# Designing a nanobody against endodeoxyribonuclease RusA

The target was the bacterial endodeoxyribonuclease RusA: MSMIDMIELTMPWPPRVLLPNVKSHWAVKARAVKQYREACYFQALEQGARGWTEDGLISFHLVFYPPDKRVRDDDGMISAFKHGRDGIADALKINDHRFRTTFDIAPTKGGMVKVVMRGIDA

The starting nanobody, numbered sequentially rather than by an antibody scheme, was: QVQLQESGGGLVEAGGSLRLSCLGSGLISSFLRVGWFRQAPGKEREFVASIRISDGSTNYADSVKGRFTISRDNAKNTVYLQMSSLKPEDTAVYYCAGLRPDGSAVWGQGTQVTVSS

Backbone model:
Amino acid sequence: MSMIDMIELTMPWPPRVLLPNVKSHWAVKARAVKQYREACYFQALEQGARGWTEDGLISFHLVFYPPDKRVRDDDGMISAFKHGRDGIADALKINDHRFRTTFDIAPTKGGMVKVVMRGIDA
Amino acid sequence: QVQLQESGGGLVEAGGSLRLSCLGSGLISSFLRVGWFRQAPGKEREFVASIRISDGSTNYADSVKGRFTISRDNAKNTVYLQMSSLKPEDTAVYYCAGLRPDGSAVWGQGTQVTVSS
């Protein structure tokens, strides 16, 4: 049995422009993608996301805490967060092919995404 | 566009001290947090310390607690990292970075710190 540590991260809520059904100029969306990825990179490092050395699959569990009571498409939230996942992957220097994503949606609580990562034994 | 510039790096003997400065071309009060990160050759960049600009609250990596102190001087538009009891494993390029309210991050170009044994 592996003694793999868990990494818990709190990431900012994705900008609205990253939602797939929000129309925007391509340059605006590209800038938002870059900015969100960089913000998640900064915050992952700040929260100690470093030193993931095991090979194998990684459980990548998301808990969305919406910023308001607006009804949201869960596929849209996951899609928008992909760019934050890229930032986390940058911080850990790991390939995102290793992630096996699951998710849950919590009651509204100020707009954030909690990320729980854990190695998966074969 | 705001830019960050690190200074104060250099060569220092183990047990010594060094103070790094992070100067903003624009107001550092515009950031939510400013942090110091470091990267040794062949290793991943790692967190060292951060400070929330609004209230001065700080956060440190375990490896530097008790040895490093982050602070800010809004009048001089500067964030400092006071490093003491330096060890060879502290050798790295040190980067400062600022996180803005809009979610964007600004990274400096880095300053080399070398701790000889």

Every structure and binding effect described here was predicted by computation, not measured.

## The base of CDR3 and the edge of CDR2

In round 1, the CDR3 substitution A97->F was predicted to be strongly deleterious. In the starting design, which served as the first reference, the methyl group of A97 lay against F42, a helical residue of the target. With phenylalanine in its place, the nanobody could not be positioned reliably on the target. Two aromatic rings can pack well together, but only if there is room, and a site that fitted alanine probably had too little.

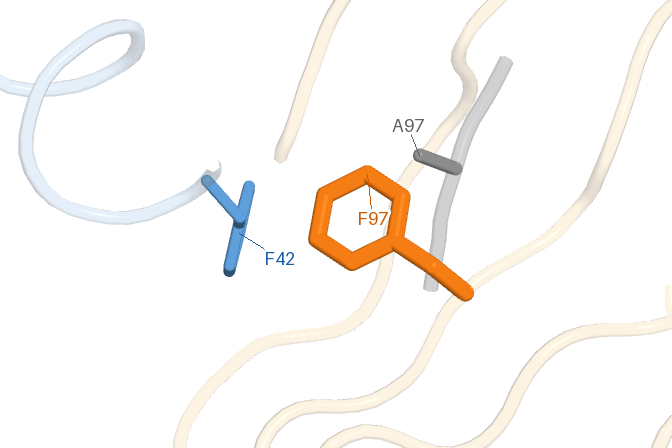
Binder substitution A97->F beside target F42, with the old side chain in gray, the new one in orange and target residues in blue. These views use one predicted model apiece and draw its polar contacts as dashes; the text counts only contacts that most of the models share.

Round 2 combined A97->V/G98->N in CDR3, and the pair was predicted to be deleterious. V97 still rested on target F42, whereas N98 made no lasting contact in place of the glycine that had grazed the same ring. Binder A105 gained a main-chain hydrogen bond with target Q35 and packing against target A39. In the framework, E44 exchanged a hydrogen bond to the backbone of target G51 for a salt bridge with target K93. New contacts thus did not guarantee a better design, and this round alone could not apportion the loss between the substitutions.

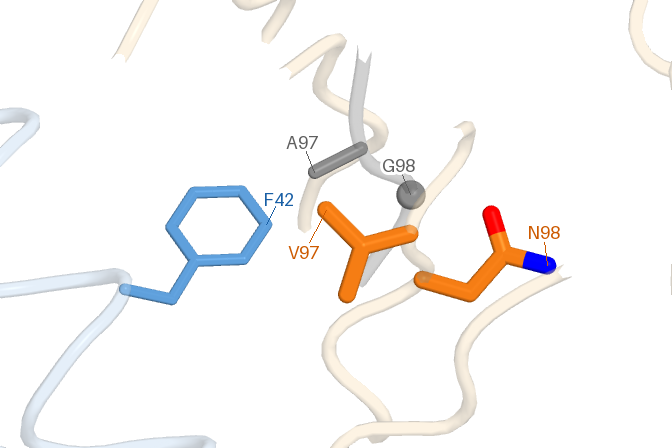
Binder substitutions A97->V/G98->N, shown with target F42.

The CDR2 substitution N59->R, tested in round 3, was predicted to be neutral. The asparagine had only brushed target E46, and the arginine brushed both E46 and its neighbor Q47. A positive side chain near a glutamate might have formed a salt bridge, but none appeared. N59 was retained.

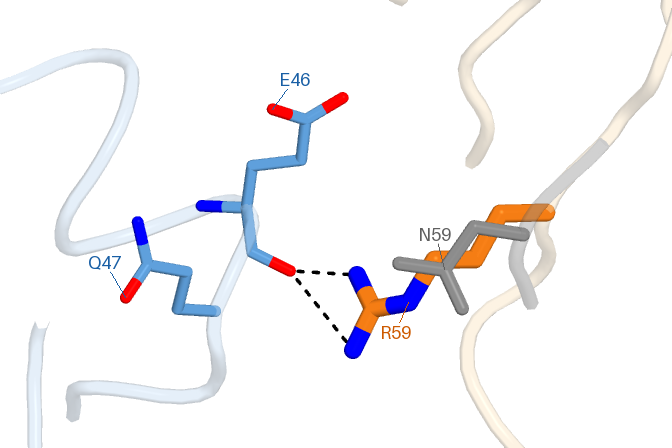
Binder substitution N59->R, shown with target E46 and Q47.

Round 4 introduced A97->V by itself, and the prediction was again deleterious. Valine kept the contact with target F42, while binder E44 once more lost its hydrogen bond to the backbone of target G51. The valine was therefore enough to incur a penalty without N98. Its branched side chain may have displaced the nanobody a little, and the starting design remained the reference.

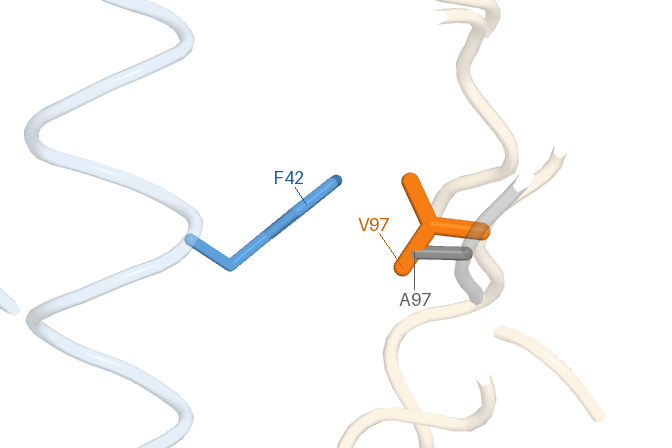
Binder substitution A97->V next to target F42.

## CDR3 and its neighbors in CDR1

In round 5, G103->S in CDR3 was predicted to be beneficial. The glycine had made only glancing contact with target Q35 and A39. Serine packed against target P12, P15 and Y36 and formed a hydrogen bond to the backbone of target W13, reaching a spot where a strand and a loop lay beside the helical face. Binder A105 also gained packing on target A39, and framework W107 on target E38. A small polar residue seemed well suited here, since it could fit among the rings and still satisfy a backbone group. This variant became the reference.

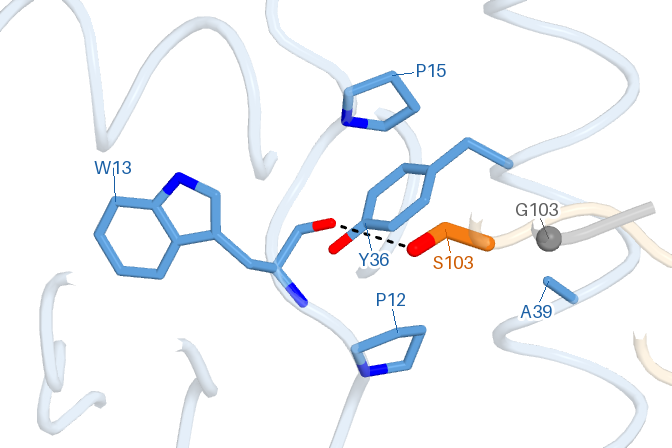
Binder substitution G103->S among target P12, W13, P15, Y36 and A39.

For A97->T, in round 6, the predicted effect was strongly deleterious. Threonine lay against target F42 just as alanine had, so the contacts alone did not explain the loss. Threonine is branched like valine and also carries a hydroxyl group, which is costly to bury without a partner. Extra bulk beside a nonpolar ring, compounded by polarity, was a plausible cause.

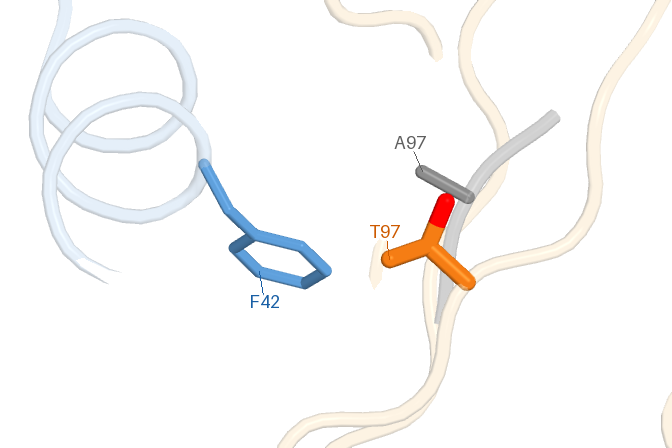
Binder substitution A97->T next to target F42.

Round 7 paired a CDR1 change with one in CDR3, G35->N/S103->K, and was predicted to be strongly deleterious. Binder G35 had scarcely reached target F42, whereas N35 packed against F42 and E46 and hydrogen-bonded to the latter. K103 kept only target P12 among the serine's partners, giving up the bond to the W13 backbone. Binder A105 shifted its packing from target E38 to F42, binder L99 lost target A39, and binder S50 lost its hydrogen bond to target E46. Lysine may have been too long for its site, but neither substitution was tested alone, and the reference was unchanged.

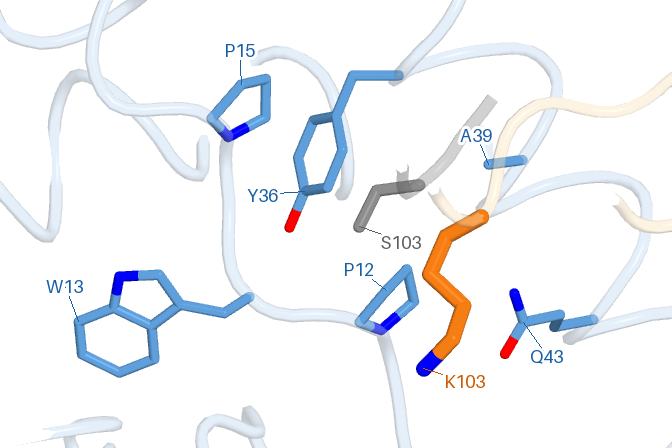
Binder substitution S103->K, shown with target P12, W13, P15, Y36, A39 and Q43.

The CDR1 substitution R33->G was predicted to be deleterious in round 8. The arginine had lain against target E46 and formed a salt bridge with it, and glycine kept no steady contact with the target. No other contact was gained or lost, which suggested that a positive side chain opposite this glutamate was a real contributor to the modelled interface.

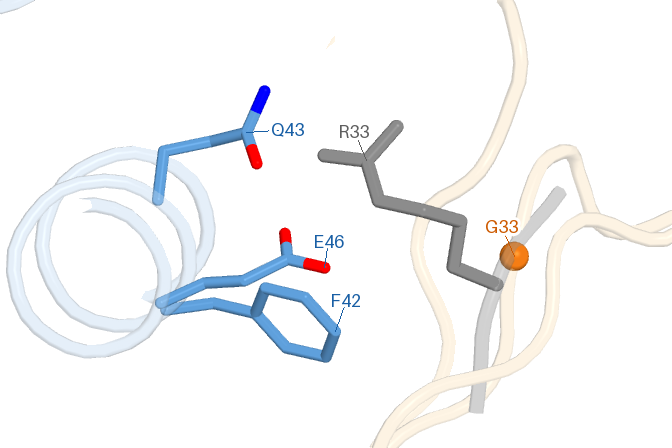
Binder substitution R33->G, shown with target F42, Q43 and E46.

Round 9 placed an aromatic ring in CDR3 with S103->Y, a change predicted to be deleterious. Tyrosine packed only on target P12, losing P15, Y36 and the hydrogen bond to the W13 backbone. The contacts of binder A105 with target A39 and of binder W107 with target E38, both of which had arrived with the serine, also disappeared. Tyrosine has a hydroxyl group too, but at the end of a long, rigid side chain it apparently could not do the same job.

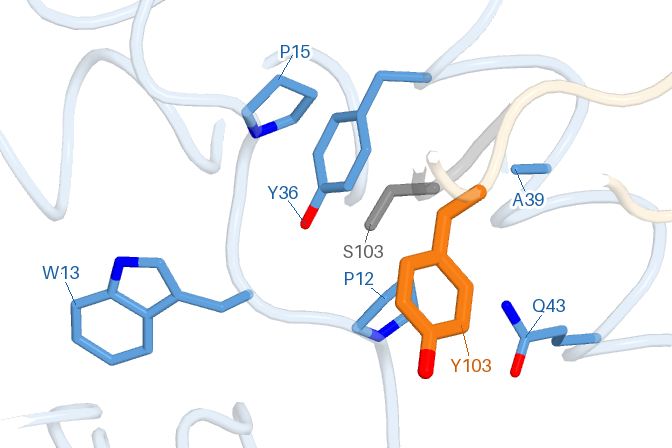
Binder substitution S103->Y, shown with target P12, W13, P15, Y36, A39 and Q43.

In round 10, S103->L was likewise predicted to be deleterious. Leucine retained only the contact with target P12, and binder A105 again lost target A39. Farther away, framework R45 lost its packing on target Y41, and the binder's own E46 lost a salt bridge with target R50. Lysine, tyrosine and leucine differ widely in chemistry yet left position 103 with the same lone partner, pointing to size as their shared problem. S103 stayed in the reference.

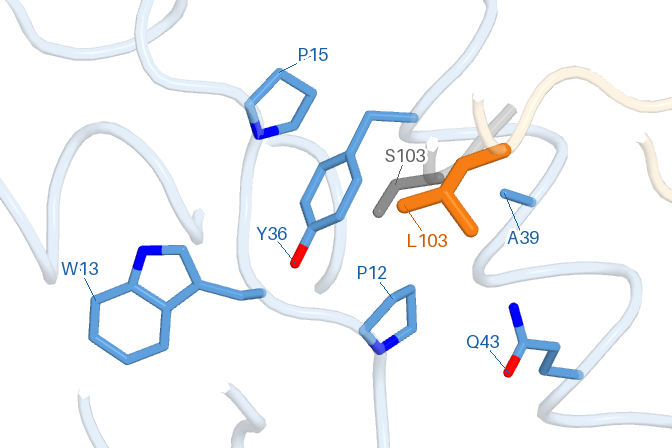
Binder substitution S103->L, shown with target P12, W13, P15, Y36, A39 and Q43.

## CDR1 opposite target F42, Q43 and E46

Round 11 tested G35->F, which was predicted to be strongly deleterious. The glycine had been at the margin of target F42, but the new ring packed against target E46 instead, presenting a nonpolar surface to a charged group. Binder R33 lost its packing on that glutamate, binder L99 on target A39, and binder R45 on target Y41. The rigid ring probably crowded its neighbors while offering no hydrogen bond in return.

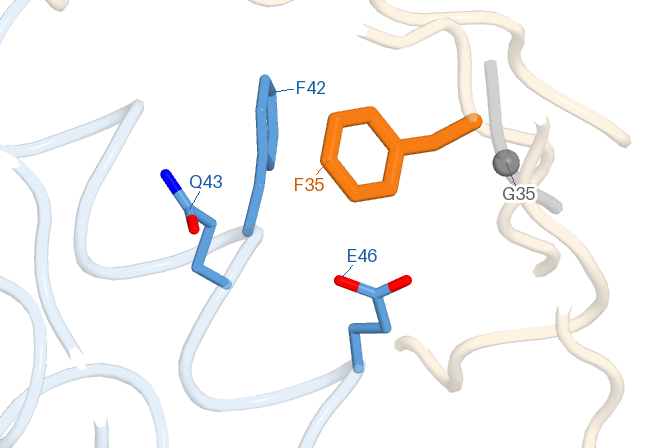
Binder substitution G35->F, shown with target F42, Q43 and E46.

The two CDR1 substitutions of round 12, I28->G/R33->K, were together predicted to be beneficial. Position 28 had no persistent contact with the target before or after. K33 preserved the arginine's packing and salt bridge with target E46 and added packing on target F42. Lysine keeps the charge that glycine had removed in round 8, in a slimmer side chain that may have fitted better. However, glycine at position 28 could have altered the shape of the loop, so the gain belonged to the pair. Both were carried into the new reference.

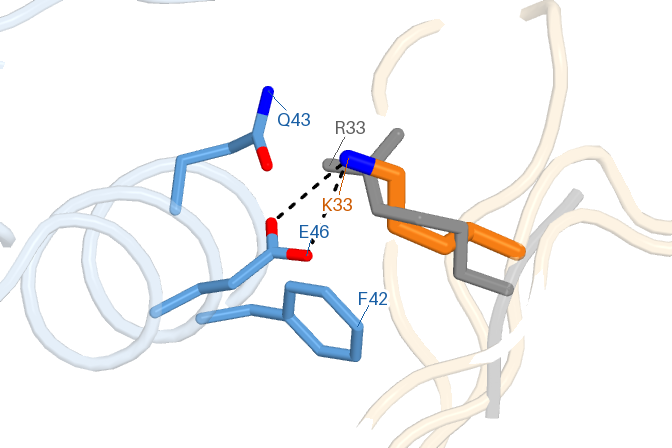
Binder substitution R33->K, shown with target F42, Q43 and E46.

In round 13, G35->Q was predicted to be beneficial. Where glycine had just skimmed target F42, the glutamine formed hydrogen bonds to target Q43 and E46. Binder N59 gained a hydrogen bond to target E46, binder A105 gained packing on target F42, and binder R45 replaced its packing on target Y41 with a hydrogen bond. Binder K33 gave up its packing on F42 and E46 but kept the salt bridge.

A flexible side chain ending in an amide seemed to match this polar patch better than the ring of round 11 had. Asparagine had also bonded to target E46 in round 7, but it was shorter, made no bond to Q43, and was confounded by K103. The glutamine variant became the reference.

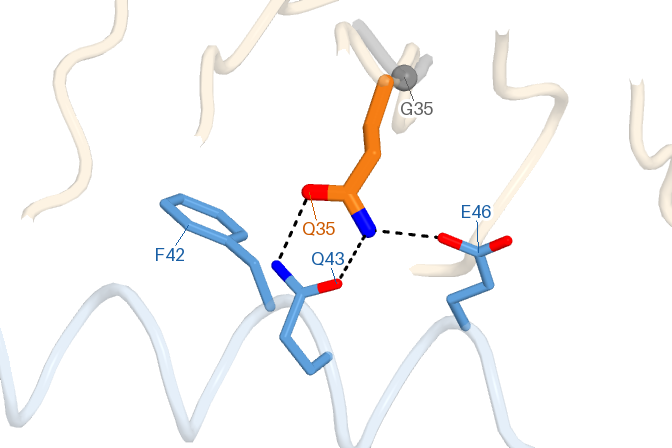
Binder substitution G35->Q, shown with target F42, Q43 and E46.

## The CDR3 loop near target P15 and Q35

Round 14 introduced D102->Y/S104->T, a combination predicted to be deleterious. Y102 remained at the fringe of target P15, as the aspartate had, and T104 packed on target Q35, as the serine had. Binder Q35 gained a hydrogen bond to the backbone of target F42. These contacts offered no explanation for the decline, and neither substitution was kept.

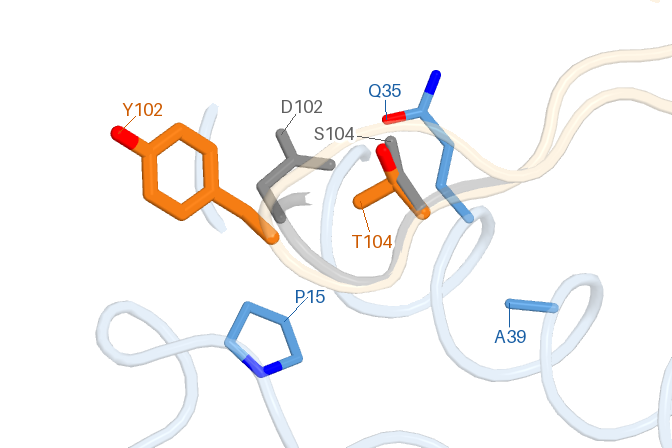
Binder substitutions D102->Y/S104->T, shown with target P15, Q35 and A39.

A neutral effect was predicted for S104->G in round 15. The serine's packing on target Q35 gave way to light contact with target Q35, Y36 and A39, while binder R100 gained a hydrogen bond to target Q35. Either the serine side chain contributed little or the new bond made up for it. The reference kept S104.

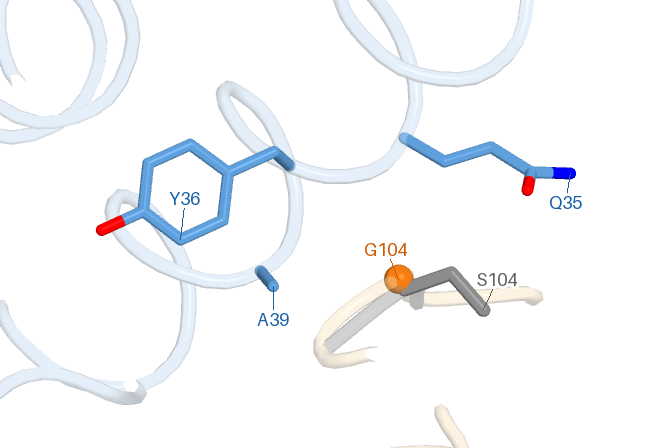
Binder substitution S104->G, shown with target Q35, Y36 and A39.

Round 16 repeated S103->Y in the current reference, where it was again predicted to be deleterious. The serine had packed on target P12 and Y36 and bonded to the W13 backbone. Tyrosine packed on P12 and W13 but lost both Y36 and the hydrogen bond. Binder Q35 gained a bond to the backbone of target F42, evidently without offsetting the loss. The preference for serine thus held in two different backgrounds.

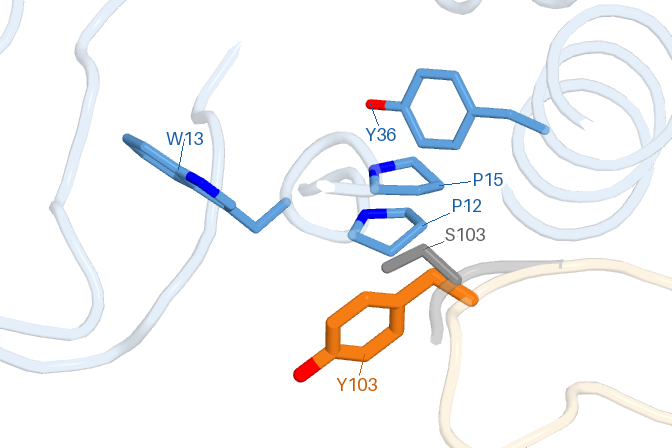
Binder substitution S103->Y, shown with target P12, W13, P15 and Y36.

## CDR1 and CDR3 along the helical face

In round 17, K33->Y/D102->R was predicted to be strongly deleterious. In the reference, K33 formed a hydrogen bond to target Q43 and a salt bridge with target E46, while D102 hardly reached target P15. The variant yielded no dependable binding orientation, so its contacts could not be assigned. Losing the charge at position 33 was a likely cause, in line with round 8, although the charge reversal at position 102 could also have contributed.

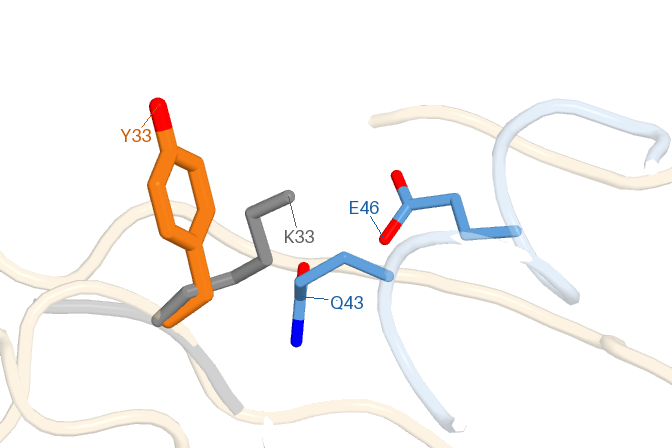
Binder substitution K33->Y, with the variant laid onto the earlier design's pose and shown with target Q43 and E46.

Round 18 tested Q35->W/A97->M, also predicted to be strongly deleterious. Binder Q35 had bonded to target Q43 and E46, and A97 had rested on target F42. With both enlarged, the placement of the nanobody became uncertain. Crowding would agree with the results for phenylalanine at position 35 and for every larger residue at position 97, but the two effects were not separated. The reference stood.

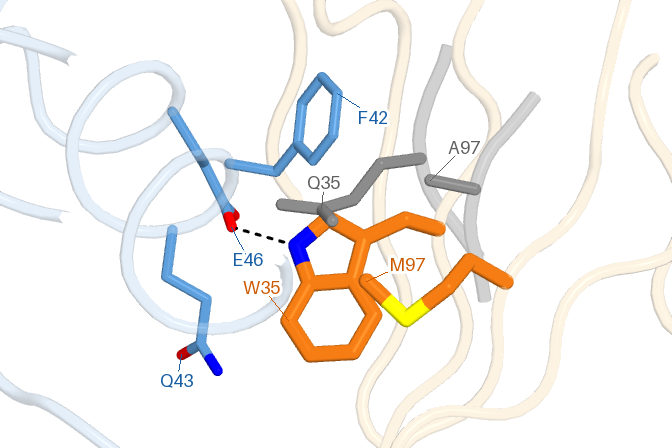
Binder substitutions Q35->W/A97->M, shown with target F42, Q43 and E46.

## The complete interface

The best design was the reference from round 13, carrying I28->G/R33->K/G35->Q/G103->S. It was predicted to be much better than the starting nanobody, and its interface was modelled with confidence.

Its sequence was: QVQLQESGGGLVEAGGSLRLSCLGSGLGSSFLKVQWFRQAPGKEREFVASIRISDGSTNYADSVKGRFTISRDNAKNTVYLQMSSLKPEDTAVYYCAGLRPDSSAVWGQGTQVTVSS

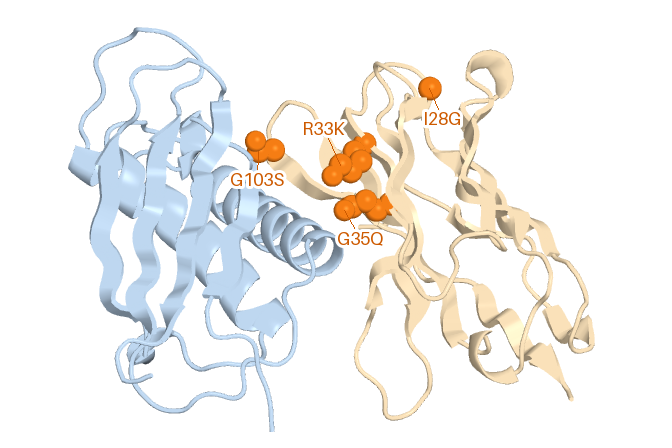
The whole final complex, with the target in pale blue, the binder in pale orange and the side chains that differ from the start as orange spheres.

The predictions favored a nonpolar center flanked by well-placed polar groups. Target F42 was covered by binder F37, A97, A105 and W107, with F37 and R45 extending the packing to target L45. Of these binder positions only 97 was varied, and it needed to stay small, since no replacement matched alanine.

Beside this center, target Q43 and E46 favored a positive residue at binder position 33 and a flexible amide at position 35. K33 and Q35 filled those roles, supported by hydrogen bonds from S50 and N59 to target E46. Near target P12 and Y36, the favored residue was a serine at binder position 103, small enough to fit and able to bond to the W13 backbone. Positions 59 and 104 were more tolerant, accepting arginine and glycine, respectively, without predicted gain.

The changes the predictions disfavored were enlarging position 97, putting an aromatic ring at position 35, removing the charge at position 33, and placing a bulky side chain at position 103.